Mutations in a nanobody designed against a bacterial nucleotidyl transferase domain

The target was a bacterial polymerase nucleotidyl transferase domain-containing protein.

Target sequence: MDKEKIIKILRDNRPLLARHHVRSLSVFGSVVRGKVGPSSDIDVLVEFEPGAAVGLFEFMRLKRELSELLGMEVDLGTPDALHPALRDDILREAVHVA

Starting nanobody, numbered sequentially along the chain: QVQLVESGGGLVQAGGSLRLSCAASGRTISSRPMAWFRQAPGKEREFVAAVFGDDSTKYADSVKGRFTISRDNAKNTVFLQMNSLKPEDTAVYYCAALRFLGSLESPGGSWYWGQGTQVTVSS

Predicted complex (target, then binder):
Amino acid sequence: MDKEKIIKILRDNRPLLARHHVRSLSVFGSVVRGKVGPSSDIDVLVEFEPGAAVGLFEFMRLKRELSELLGMEVDLGTPDALHPALRDDILREAVHVA
Amino acid sequence: QVQLVESGGGLVQAGGSLRLSCAASGRTISSRPMAWFRQAPGKEREFVAAVFGDDSTKYADSVKGRFTISRDNAKNTVFLQMNSLKPEDTAVYYCAALRFLGSLESPGGSWYWGQGTQVTVSS
């Protein structure tokens, strides 16, 4: 699965993202580099709407639903979970997808 | 999940060199941000070096010009070449791979960590 197909699938499923209070999704890592194989994980950064009360169980549910949607394991995280020394560098390579 | 195993630590005289290895299993580290951190006795864990998905690198100021991080995707391994070692480089060195929140209890832990390897630099 390549980057353009992942973007299309995610964009075609914005109602799922909206139900989880997602403001934006970005991808990075092997997806951005076009090196996605059958056993690759998809690295996804999510930002939730300000004030959304997204708990850890809903976060895990979103992760599972995205994985099922893409047919691949999704490694889901938020920008503030990134180590401060590395955050800007990771965000620089991230590609907005929805 | 990914498992990280560091090796290559030891005792070395000031001015010497060591090469640390971090073998990853469970997932490919290709294009995944990988990093080395270190922790000296009585101090907090500090960033040392990182390699990113585009193979660009970043170093702490204290190690620039002396340390080199590299990655061998075929061996699923990250290396840290440490030259011109100083006594203040003495620490436990940890390999880290970016990890997102996937558990109920880890809001501050965004990394898979290895067990660490001791580096001791004598004067």

All structures and binding outcomes described here were computed, and none was measured experimentally.

Trial 1 introduced R32K and D54S into the nanobody. Arg32 in CDR1 had formed salt bridges with target Asp43 and Asp75, while Asp54 in CDR2 lay against target Arg33, near Glu93. The modelled interaction got stronger, and this variant became the running best. Lys32 kept the bridges and Ser54 made little contact. Removing a negative charge near Glu93 may have helped, although neither mutation was tested alone.

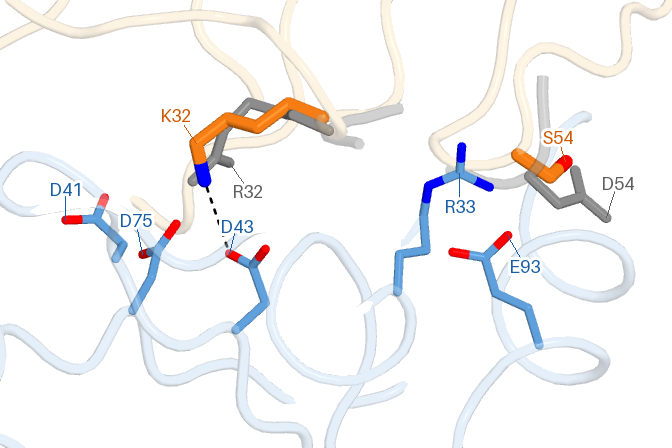
R32K and D54S near target Arg33, Asp41, Asp43, Asp75 and Glu93, with old side chains gray, new ones orange and target residues blue. Only one of the repeated predictions is pictured each time, with dashes for its possible hydrogen bonds; the text follows the consensus of the predictions, so the two can differ.

Trial 2 tested A50N in CDR2, where alanine had rested on target Leu86. The mutation was predicted to be severely damaging. No reliable binding pose emerged, perhaps because a larger, polar amide fitted poorly against leucine.

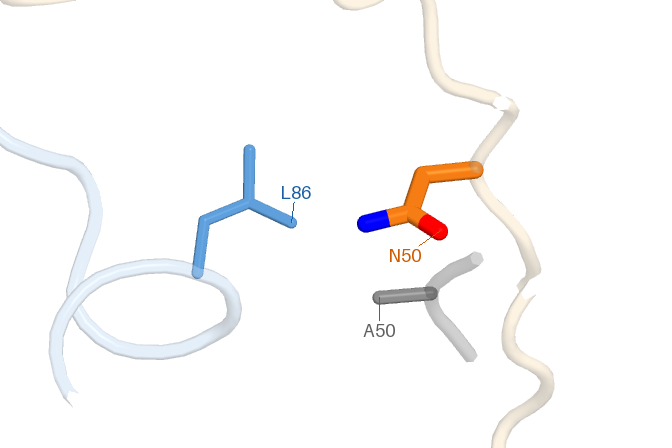
A50N beside target Leu86.

Trial 3 combined D55Y and L98V. Asp55 in CDR2 had grazed target Arg33, and Leu98 in CDR3 had packed against target Phe28 and Leu82. The modelled interaction became much weaker, and the nanobody could not be placed with confidence. Valine may have been too short for this hydrophobic patch, but the tyrosine could also have been responsible.

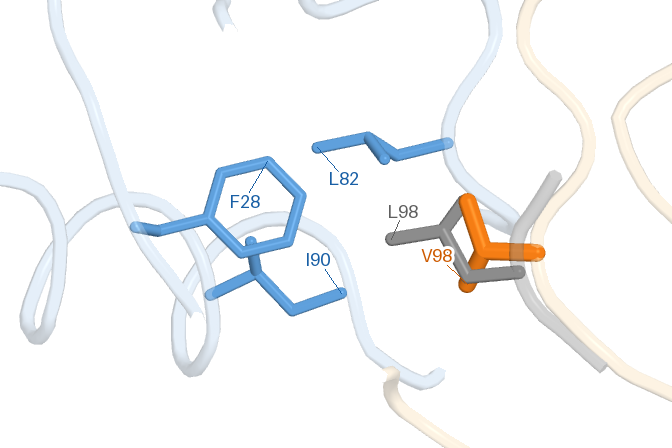
L98V with target Phe28, Leu82 and Ile90.

Trial 4 made G102F and W111F in CDR3. Gly102 had lacked a stable contact, while Trp111 touched target His83 and Leu86 and hydrogen-bonded to the Ala81 backbone. The pair was predicted to be beneficial and was carried forward. In a shifted pose, Phe102 covered target Gly55, Leu56 and Phe59 and formed a backbone hydrogen bond with Thr78, while binder Leu104 left Leu56. Phe111 retained the packing without the hydrogen bond. The added nonpolar burial at position 102 plausibly contributed.

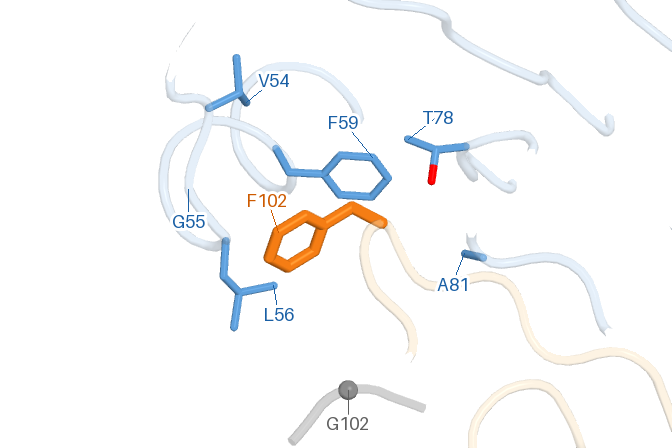
G102F near target Gly55, Leu56, Phe59 and Thr78, with the old binder laid onto the new pose.

Trial 5 paired K32R with F102Y. Lys32 had bridged to target Asp41, Asp43 and Asp75, and Phe102 lay on the patch around target Leu56. These mutations were predicted to be neutral and were not kept. Arg32 still reached Asp41 and Asp75, while Tyr102 stayed on the patch and hydrogen-bonded to the target's Val54 backbone. Preserving charge and aromatic character apparently sufficed.

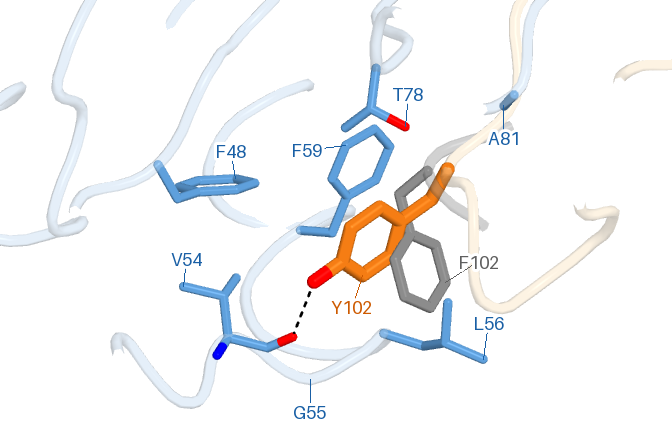
F102Y with target Val54, Gly55, Leu56 and Phe59.

Trial 6 introduced D55W, K58Y and S110W. Asp55 and Lys58 in CDR2 had formed salt bridges with target Arg33 and Asp89, respectively, and Lys58 also bonded to the target's Ala85 backbone. Ser110 in CDR3 touched target His83. The combination was predicted to be highly deleterious and gave no dependable pose. Lost charge pairing, added bulk or both could account for this.

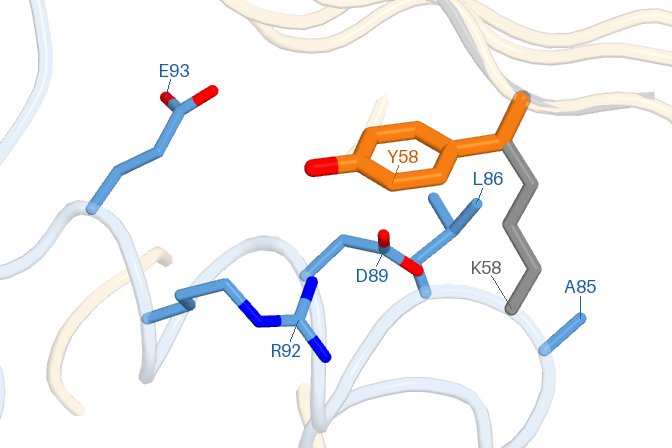
K58Y near target Ala85 and Asp89, with the variant laid onto the earlier design's pose.

Trial 7 tested S110D and F111Q. Both original residues had contacted target His83, and Phe111 also reached target Leu86. The modelled interaction got weaker. Neither replacement held a contact, suggesting that these polar groups could not substitute for the lost packing.

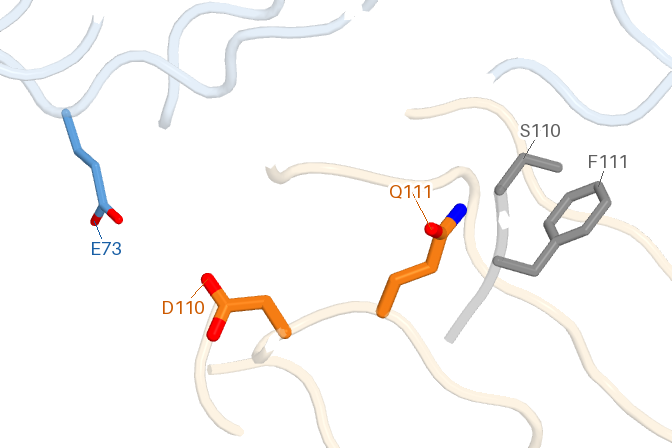
S110D and F111Q with target Glu73, the old binder laid onto the new pose.

Trial 8 combined K32Y with F100W. Lys32 had engaged the target's aspartate cluster, while Phe100 in CDR3 lay against target Phe28, Asp43, Asp75, Leu76, Gly77 and Leu82. The prediction was that the pair would be damaging. Trp100 kept that packing and added target Leu45, but Tyr32 only brushed the aspartates, and binder Asp55 lost its bridge to target Arg33. The lost electrostatic attraction probably outweighed any extra packing.

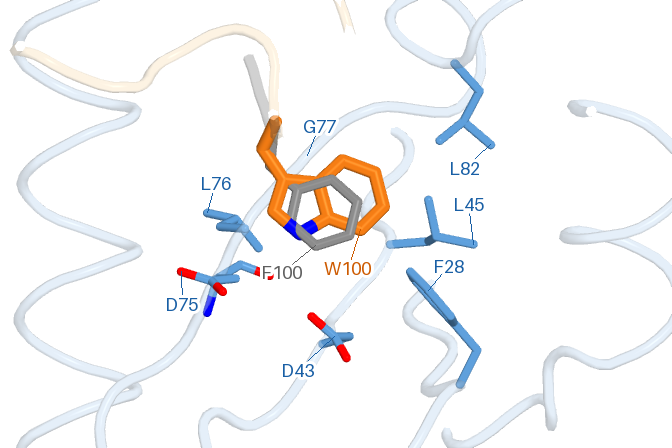
F100W with target Phe28, Asp43, Leu45, Asp75 and Leu82.

Trial 9 changed the same Phe100 alone, through F100L. This was predicted to be advantageous, and the variant became the running best. Leu100 retained target Phe28, Asp43, Asp75 and Leu76 but gave up Gly77 and Leu82. Neighboring binder Leu101 gained a backbone-to-backbone hydrogen bond with target Thr78, so the smaller side chain may have let the loop settle closer.

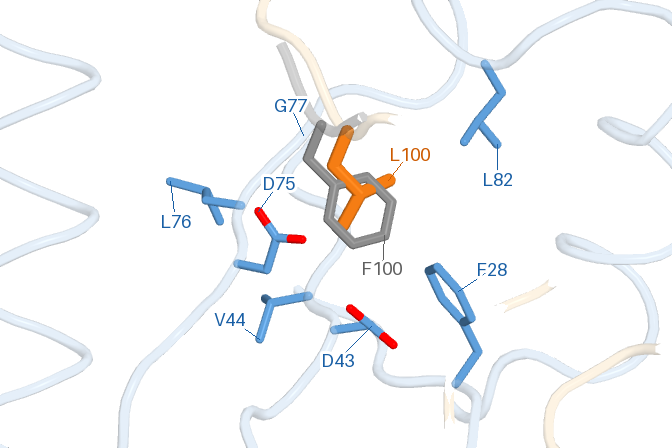
F100L with target Phe28, Asp43, Asp75 and Leu76.

Trial 10 made G53A and P107E. Gly53 in CDR2 had lightly touched target Arg33 and Glu93, and Pro107 in CDR3 had no lasting contact. The mutations were predicted to be tolerated, without gain, and were set aside. Ala53 met target Gly29 and made a backbone hydrogen bond with Arg33, additions that were seemingly too minor to matter. Glu107 stayed off the interface.

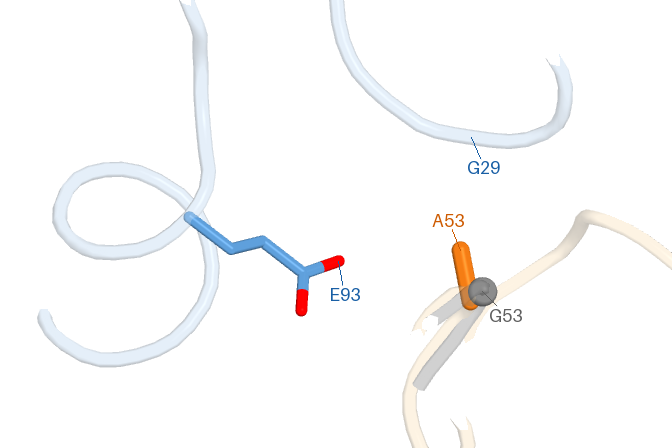
G53A near target Gly29 and Glu93.

Trial 11 tested F52L in CDR2, where the ring had packed against target Leu86, Asp89 and Ile90. The modelled interaction stayed about the same, as did the running best. Leu52 contacted target Asp89 and Glu93, while binder Ala50 packed against Leu86, possibly compensating for the missing ring.

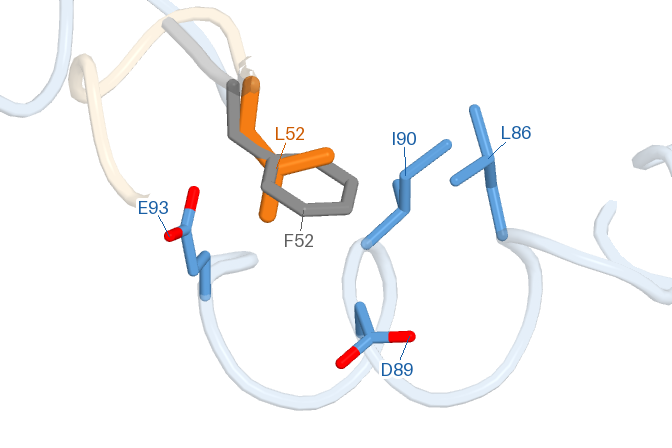
F52L with target Leu86, Asp89, Ile90 and Glu93.

Trial 12 paired L104F with S110K in CDR3. Leu104 had only skimmed target Val54, and Ser110 had done likewise at target Ala81 and His83. The pair was predicted to be deleterious. Phe104 found no stable partner and Lys110 scarcely reached His83, small changes that did not explain the decline.

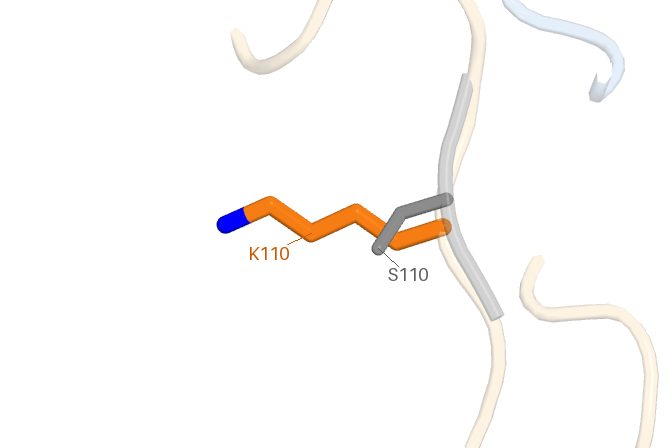
S110K, with no target residue close enough to be drawn.

Trial 13 introduced L101A, F102L and S110L. Leu101 had bonded to target Thr78 through its backbone, Phe102 covered target Phe48, Val54, Gly55, Leu56 and Phe59, and Ser110 made marginal contact. The set was predicted to be neutral and was not retained. Ala101 preserved the bond, which needed no side chain. Leu102 packed only against Phe59, but its backbone bond to Thr78 and the packing of Leu110 against target His83 may have offset this.

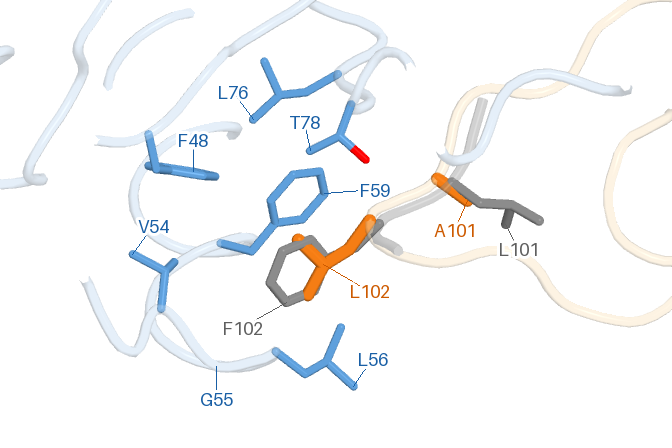
F102L and L101A with target Leu56, Phe59 and Thr78.

Trial 14 combined A50F and L98I. Ala50 had lain at the edge of target Leu86, and Leu98 sat against target Phe28, Leu82 and Ile90. The modelled interaction weakened greatly. Phe50 reached target Leu86 and Asp89, but binder Phe52 lost Leu86, and Ile98 lost Phe28 and touched the remaining patch only lightly. Crowding at position 50 and poor fit of a beta-branched residue at 98 would each agree with trials 2 and 3.

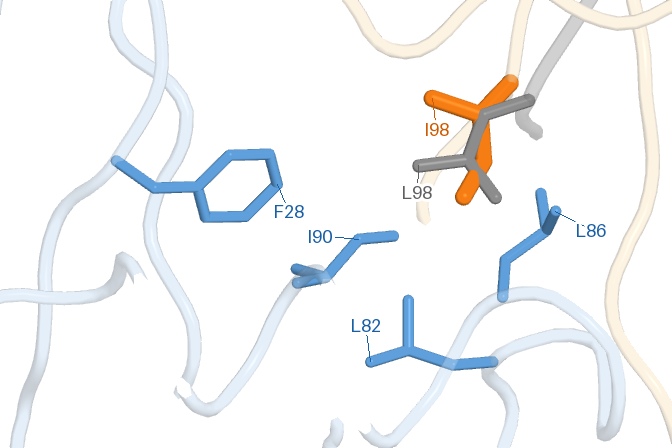
L98I with target Phe28, Leu82, Leu86 and Ile90.

Trial 15 made P33F, L100P and L104G. Pro33 in CDR1 and Leu100 had both packed against target Phe28, with Pro33 also reaching Ile90, while Leu104 grazed target Val54. The combination was predicted to be very damaging, and no credible pose was found. A bulky ring at 33 or a distorted CDR3 backbone may have disrupted the fit around Phe28.

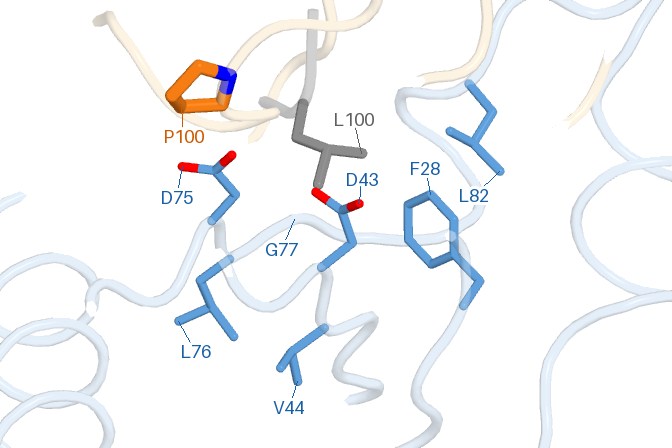
L100P with target Phe28, Asp43, Asp75 and Leu76.

Trial 16 combined T28S, F52L and G53A. Thr28 in CDR1 had no stable contact, Phe52 lay on target Leu86, Asp89 and Ile90, and Gly53 brushed target Arg33 and Glu93. The modelled interaction got stronger, and the mutations were kept. Leu52 and Ala50 behaved as in trial 11, Ala53 made only light contacts, and Ser28 remained unengaged. Since F52L and G53A had each appeared in neutral trials, the contacts left the gain unexplained.

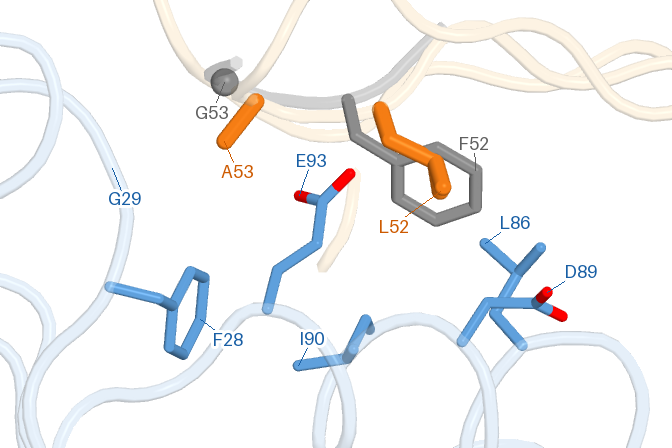
F52L and G53A with target Phe28, Gly29, Leu86, Asp89, Ile90 and Glu93.

This variant was the best overall, carrying T28S, R32K, F52L, G53A, D54S, F100L, G102F and W111F. Its interface was modelled with confidence, and it was predicted to bind far better than the starting nanobody.

Final sequence: QVQLVESGGGLVQAGGSLRLSCAASGRSISSKPMAWFRQAPGKEREFVAAVLASDSTKYADSVKGRFTISRDNAKNTVFLQMNSLKPEDTAVYYCAALRLLFSLESPGGSFYWGQGTQVTVSS

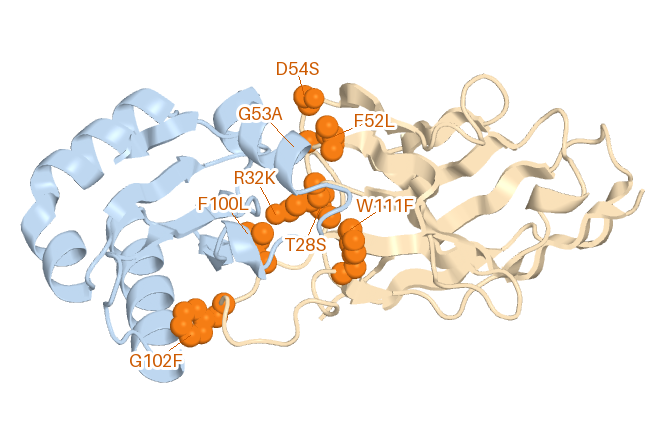
The final complex, with the target pale blue, the binder pale orange and side chains that differ from the start as orange spheres.

Overall, the predictions favored a nonpolar center flanked by complementary charges. Binder Pro33, Leu98 and Leu100 surrounded target Phe28, with leucine preferred to phenylalanine at 100. A hydrophobic residue at 102 suited the target's Leu56 and Phe59 patch, the CDR3 backbone paired with target Thr78, and an aromatic residue at 111 covered target His83 and Leu86. Lysine or arginine at 32 matched the target's aspartate cluster, Lys58 matched target Asp89, and uncharged Ser54 suited the vicinity of target Glu93.

The predictions argued most directly against replacing Ala50 with asparagine. Less certainly, because they came only in combinations, the changes to avoid included bulk at 33 or 50, beta-branching at 98, proline at 100, a polar residue at 111, and aromatic replacements for the charges at 32, 55 and 58.